Designing a minibinder for a VOC domain-containing protein

How can a small helical protein cover a surface where oily side chains lie among charges and polar loops? Burying the oily ones is favorable, but each polar group stripped of water needs a new partner. That is the problem posed by our target, a VOC domain-containing protein from Rhodospirillales.

Target sequence: MMRIGFLPSDFNPMILMLGEAEDCRALGGVLRQFARDGRDVALRDLGFCRAAGVDMVLTAAPGPAGVHPSGDHRFIWRVPPDLAAQFADRLDDLAEPGRVAGSEALDCDTADGIAVKVSRGEYTDDFLRAD

Starting binder: SIDERTFRRYVFDYEILAEKRDGFTGKQRRLFEAMGRLIEAYERTKSKKILYEIMIIVITMNDLL

This is the structural model for those sequences.
């Protein structure tokens, strides 16, 4: 189960995603398919995702790249298709059977976007709470 | 205390990041500089909110640690 949280911050807000190898691989598959077809993906609709208080939609729609607030507990994740394929490759690497732990940043190199980190084996769910 | 042990670990992490600063992107440099200011502010105030802000920067930059 990929567990997703928003960490509010005055300086560096973050979407933090915690999962096992299979969750990383599943998210990589979602991003790779998104790179092919450009169809919006609501993460809450994914059976392997659990996102208490985070309603995030992955989209190719025009606008600033990266994660941006779109309402109360709602976020738009704008990812160019070529970068989505690169993110999928990073998640496949994170899921390698010989790897015990690690993380991958899925940032879109924008100054104003909310950071995205996917981590395996590094953090407990206590880190998904704001305090 | 747990907070003081946690803070000392973040100061250690800051020192590791300082060794790598020549290679920082603009975003990484801004976060590193904010972390230094937050460390100084935690020493003065012992604010849990400041400790939380430092934690988020550490998580963001943890691939450099």
């Amino acid at each position: 189960m990929m567990r997703i949280g928003f960490l509010p911050s005055d300086f560096n807000p973050m979407i933090l995603m915690l999962g096992e190898a299979e969750d990383c691989r599943a998210l990589g598959g979602v991003l790779r398919q998104f790179a092919r077809d450009g169809r919006d993906v609501a993460l809450r609709d994914l059976g392997f995702c659990r996102a208490a208080g985070v309603d995030m939609v992955l989209t190719a729609a025009p606008g600033p790249a990266g994660v941006h607030p779109s309402g109360d507990h709602r976020f738009i994740w704008r990812v160019p298709p070529d970068l989505a394929a690169q993110f999928a490759d990073r998640l496949d690497d994170l899921a390698e059977p010989g790897r015990v732990a690690g993380s991958e940043a899925l940032d879109c190199d924008t100054a104003d976007g909310i950071a995205v980190k996917v981590s395996r084996g590094e953090y407990t769910d206590d880190f998904l709470r704001a305090d | 205390s747990i907070d003081e042990r946690t803070f000392r670990r973040y100061v250690f992490d800051y020192e590791i990041l300082a060794e790598k600063r020549d290679g920082f992107t603009g975003k990484q440099r801004r976060l590193f500089e904010a972390m230094g200011r937050l460390i100084e502010a935690y020493e003065r105030t012992k604010s849990k909110k400041i400790l939380y802000e430092i934690m988020i920067i550490v998580i963001t930059m943890n691939d450099l640690l």

Every structure and change in binding here is predicted, and none is measured. Each variant mutates the current lead, the best binder so far.

Q: What does p.Asn62Leu do, near the end of the binder's third helix?

A: It comes out far behind in the prediction. Asn62 hydrogen-bonds to the target's Ser103, Lys117, Glu122 and Tyr123. Leucine's side chain cannot, which may be why no reliable binding arrangement emerges.

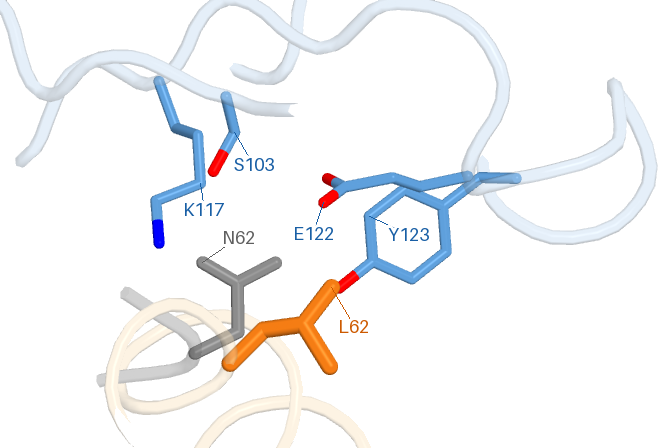
Mutation p.Asn62Leu, old side chain gray and new orange, with target Ser103, Lys117, Glu122 and Tyr123 in blue. In every panel, a dashed line is a polar contact in that particular model; the text follows the consensus of the predictions, so the two can differ.

Q: What about p.Glu53Ala with p.Asn62Asp, on the same helix?

A: By the model, binding is much less likely, and the binder's placement is uncertain. Alanine gives up Glu53's hydrogen bonds to target Ser9 and the Asp10 backbone, while aspartate adds charge. We cannot apportion the blame.

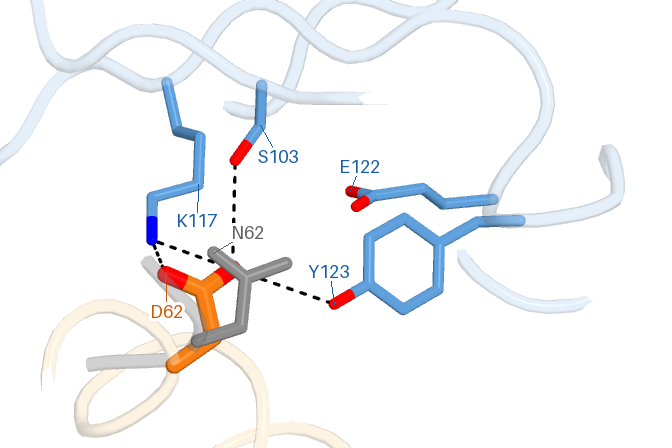
Mutation p.Asn62Asp beside target Ser103, Lys117, Glu122 and Tyr123.

Q: How does p.Asn62Gln with p.Asp63Ala fare?

A: It falls far behind, with no dependable predicted complex. The binder's Asp63 only grazes target Lys117. Glutamine may overreach Asn62's partners, but neither mutation is tested alone.

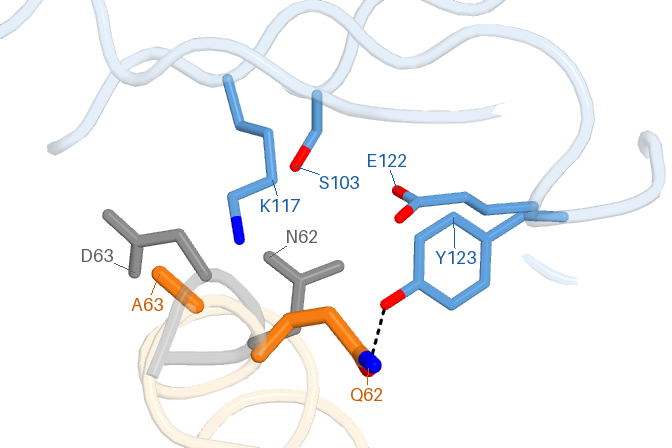
Mutations p.Asn62Gln and p.Asp63Ala near target Ser103, Lys117, Glu122 and Tyr123.

Q: And p.Ile59Ser, a turn earlier?

A: The model finds it much less likely to bind and cannot place it reliably. Ile59 rests against the target's Met14, Leu16 and Tyr123, its backbone hydrogen-bonding to Lys117. Small, polar serine probably leaves that oily patch poorly covered.

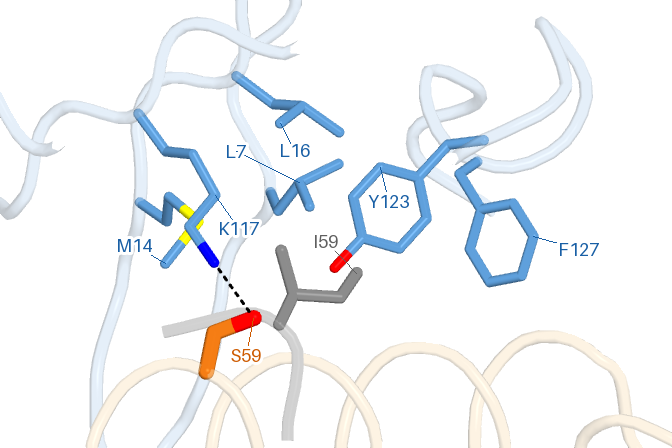
Mutation p.Ile59Ser among target Met14, Leu16, Lys117 and Tyr123.

Q: Suppose we combine p.Ile56Tyr and p.Asp63Tyr?

A: The pair lands far behind in the prediction, without a settled arrangement. Ile56, on the third helix, fits against target Leu7 and Asn12. A ring may crowd them, though the second tyrosine could also matter.

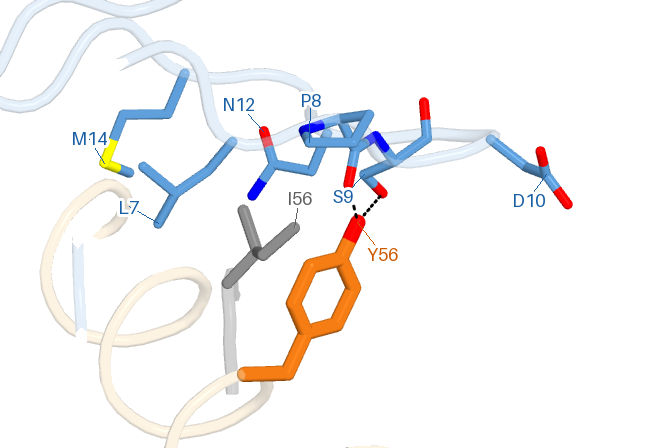
Mutation p.Ile56Tyr near target Leu7, Asn12 and Met14.

Q: What happens with p.Ile59Phe?

A: Binding is less likely, by the model, and its geometry unclear. Phenylalanine is still hydrophobic, so the patch around target Met14 seems to care about shape too.

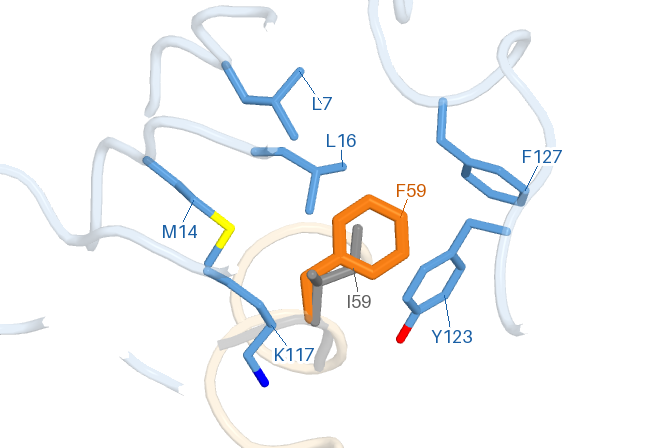
Mutation p.Ile59Phe among target Met14, Leu16 and Tyr123.

Q: Where does p.Asn62Ser land?

A: Behind, in the prediction. Serine keeps only the hydrogen bond to target Ser103, apparently too short for the others. The binder's Asp63 gains a salt bridge to target Lys117, while its Tyr52 leaves target Ala130.

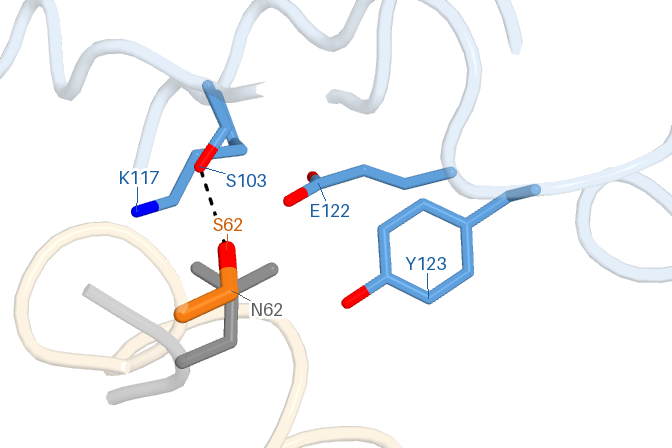
Mutation p.Asn62Ser beside target Ser103, Lys117, Glu122 and Tyr123.

Q: What of p.Tyr52Phe with p.Met55His, earlier in the third helix?

A: This variant comes out behind, with no trustworthy modelled fit. Tyr52 touches target Pro8 and Ala130 and hydrogen-bonds to Pro8's backbone; Met55 leans on target Phe127. Losing the hydroxyl, making position 55 more polar, or both could be responsible.

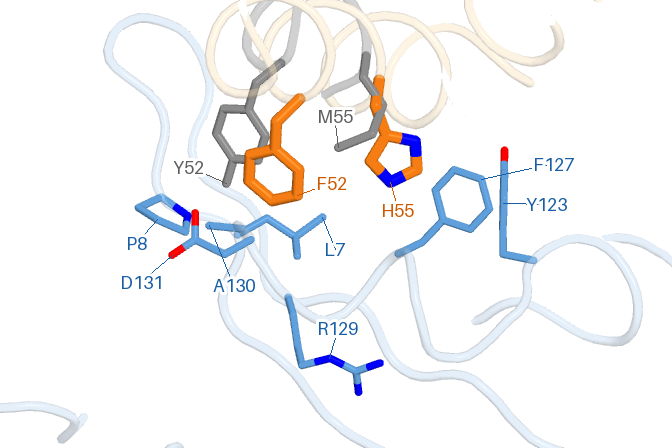
Mutations p.Tyr52Phe and p.Met55His near target Pro8, Phe127 and Ala130.

Q: What would you expect of p.Ile59Tyr?

A: It trails far behind in the prediction, its placement unresolved. With serine and both rings losing, compact, nonpolar isoleucine seems the better match here.

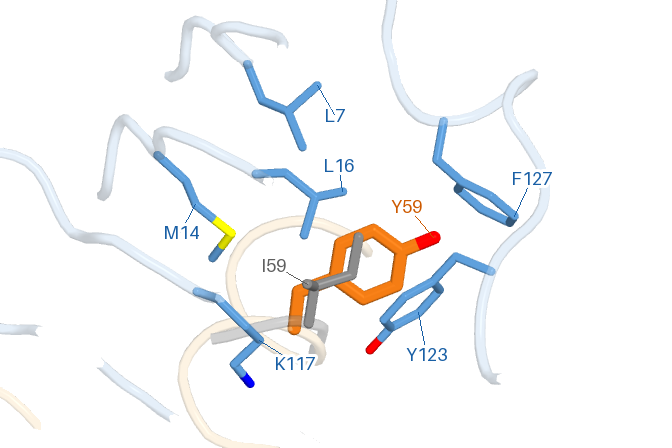
Mutation p.Ile59Tyr among target Met14, Leu16 and Tyr123.

Q: How about p.Asn62Gly?

A: By the model, it is less likely to bind. Glycine merely brushes target Lys117 and Tyr123. The binder's Ile59 picks up target Phe127, apparently too little to repay the lost hydrogen bonds.

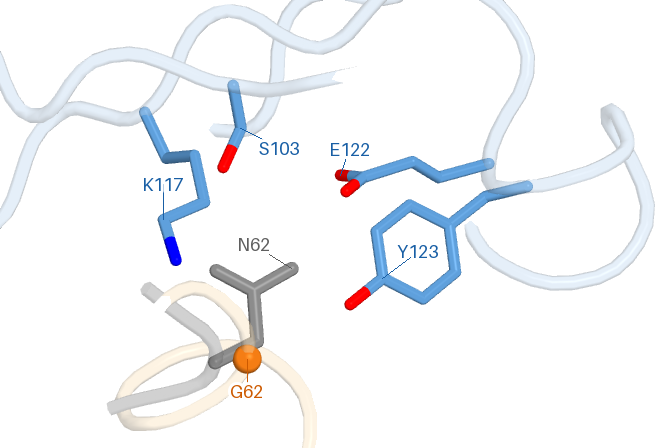
Mutation p.Asn62Gly beside target Ser103, Lys117, Glu122 and Tyr123.

Q: What does p.Tyr52Arg do?

A: It comes out ahead in the prediction and becomes the current lead. Arginine trades target Pro8 for the target's tail, hydrogen-bonding to the Arg129 and Ala130 backbones and lying against Ala130 and Asp131. A long, positive donor plausibly suits those carbonyls and that acidic end. Elsewhere, binder Arg30 bonds to target Phe11's backbone, and binder Ile56 reaches target Met14.

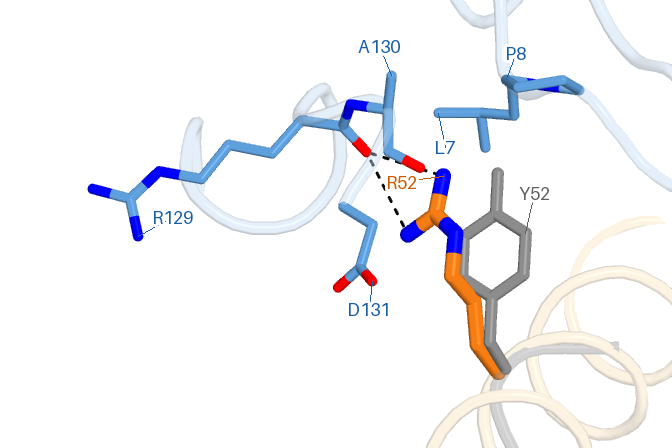
Mutation p.Tyr52Arg near target Pro8, Arg129, Ala130 and Asp131.

Q: And p.Arg52Asp?

A: The prediction puts it behind. Aspartate holds no lasting contact, and the new contacts of binder Arg30 and Ile56 vanish. Short and negative, it probably cannot reach the tail, and it has no hydrogen to offer carbonyls.

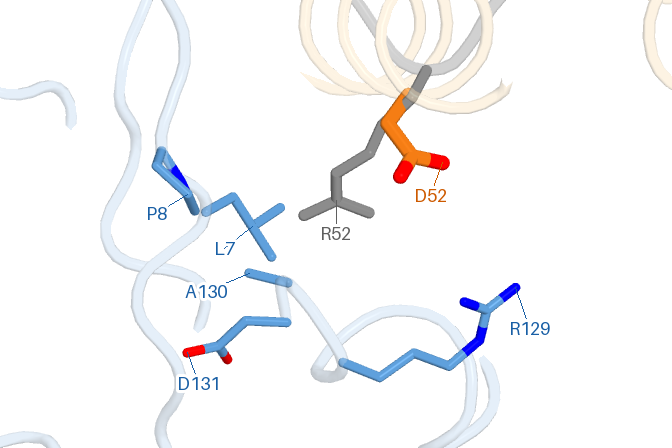
Mutation p.Arg52Asp near target Arg129, Ala130 and Asp131.

Q: What about p.Ala34Val with p.Leu38Tyr, on the second helix?

A: They come out about level in the prediction and are not kept. Both original residues press on target Phe11; their larger replacements only skim it. Binder Arg30 and Glu53 also lose Phe11, and Ile56 loses target Ser9, suggesting these contacts are negotiable.

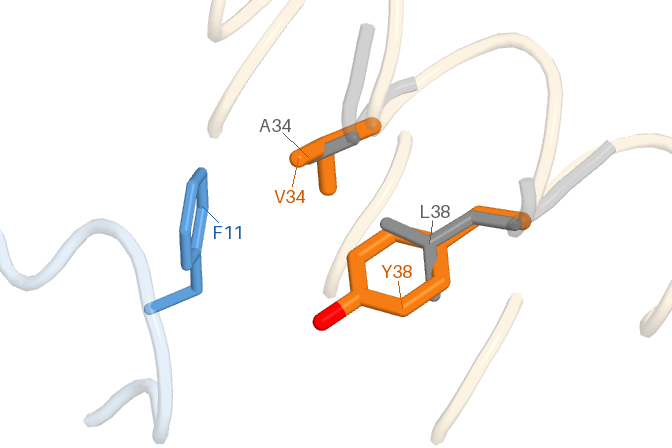
Mutations p.Ala34Val and p.Leu38Tyr beside target Phe11.

Q: How does p.Glu53Arg fare?

A: It is far less likely to bind, by the model, which finds no convincing complex. Glu53 sits near the like charge of target Asp10, yet both variants replacing it lose heavily. Its hydrogen bonds to target Ser9 and the Asp10 backbone may outweigh the repulsion.

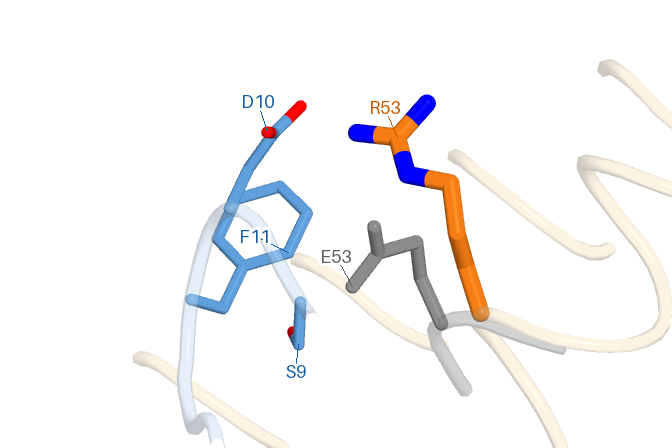
Mutation p.Glu53Arg beside target Ser9, Asp10 and Phe11.

Q: Suppose we pair p.Thr60Gln with p.Asn62Asp?

A: The variant moves ahead in the prediction, and both mutations join the current lead. Thr60 hydrogen-bonds to target Asn12; the longer glutamine bonds to that residue's backbone and reaches target Met14 and Ala115. Asp62 keeps bonds to target Ser103 and Tyr123 and makes a salt bridge with Lys117, despite nearby Glu122. Some contacts with target Phe11 go. Neither mutation earns sole credit, but aspartate's earlier loss evidently depends on its company.

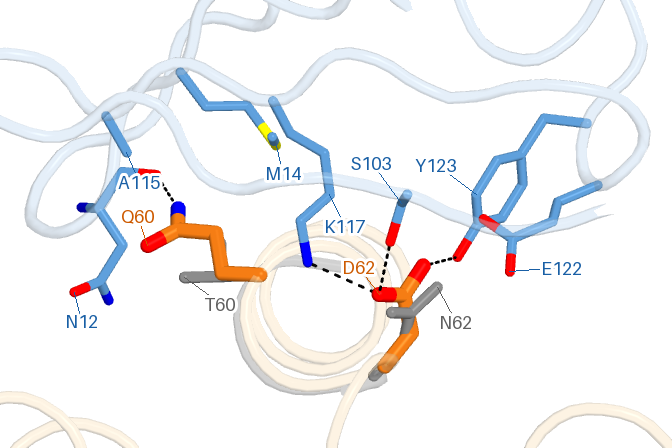
Mutations p.Thr60Gln and p.Asn62Asp near target Asn12, Met14, Lys117 and Tyr123.

Q: What happens with p.Ile57Gln, midway along the third helix?

A: Binding becomes more likely, by the model, making this the current lead. Isoleucine hardly meets target Asn12, whereas glutamine hydrogen-bonds to both it and Ser9, so an amide seems to suit this polar loop. Binder Ala34, Arg37 and Leu38 settle onto target Phe11, although Arg52 leaves target Asp131 and Gln60 loses its backbone bond to target Lys117.

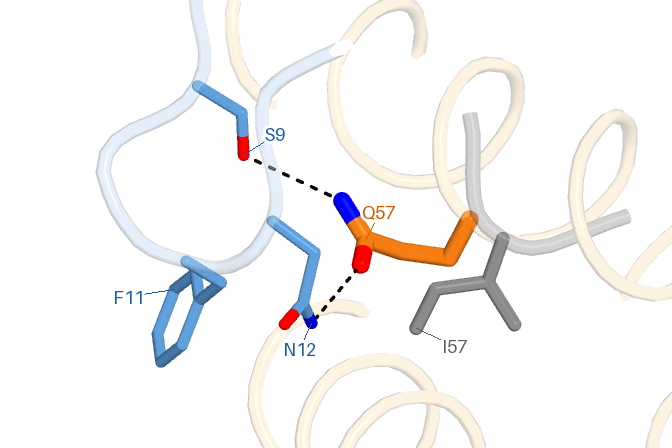
Mutation p.Ile57Gln beside target Ser9, Phe11 and Asn12.

Q: Where does p.Arg52Trp with p.Gln60Arg land?

A: Far behind, in the prediction. Arg52, now bonded to the backbones of target Phe127 and Arg129, gives way to a ring that touches target Leu7, Arg129 and Ala130 and bonds to Pro8's backbone. Arg60 still engages target Asn12 and Met14. Binder Asp62 and Asp63 gain contacts while the second helix loses some, so contacts alone do not explain so large a drop.

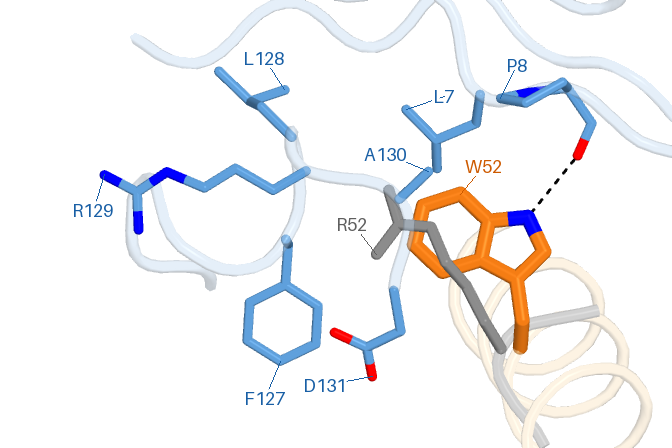
Mutation p.Arg52Trp near target Leu7, Pro8, Phe127, Arg129 and Ala130.

Q: What of p.Leu31Thr with p.Ile56Gln?

A: The model makes binding much less likely and offers no firm placement. Leu31, on the second helix, rests on target Asn12, and Ile56 covers target Leu7, Ser9 and Met14. Either polar replacement could spoil that packing.

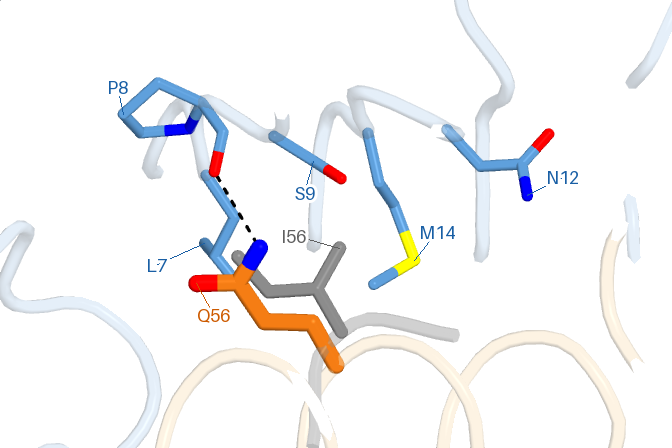
Mutation p.Ile56Gln near target Leu7, Ser9 and Met14.

The best design carries p.Tyr52Arg, p.Ile57Gln, p.Thr60Gln and p.Asn62Asp. It comes out far ahead of the start in the prediction, with a confidently modelled interface.

Final binder: SIDERTFRRYVFDYEILAEKRDGFTGKQRRLFEAMGRLIEAYERTKSKKILREIMIQVIQMDDLL

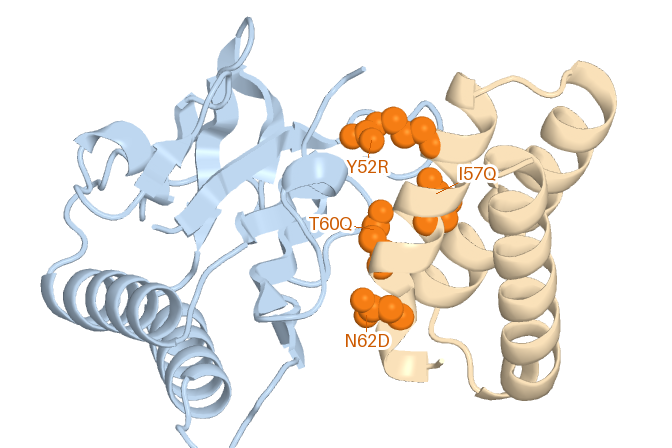
The final complex, target pale blue and binder pale orange, with side chains changed from the start as orange spheres.

So what does this target want? The predictions favor a third helix with a nonpolar center: Met55, Ile56 and Ile59 against the target's Leu7, Met14, Leu16, Tyr123 and Phe127. Around it they favor polar partners: arginine at 52 for the target's tail backbone, glutamate at 53 and glutamine at 57 for its Ser9 to Asn12 loop, and, as a pair, glutamine at 60 for its Asn12 and aspartate at 62 for its Lys117. Second-helix packing on target Phe11 appears more forgiving.

They disfavor serine or aromatic rings at 59, charge reversal at 52 or 53, and residues at 62 that give up hydrogen bonds. Bulky or polar replacements at 56 also look risky, though that evidence comes only from paired mutations.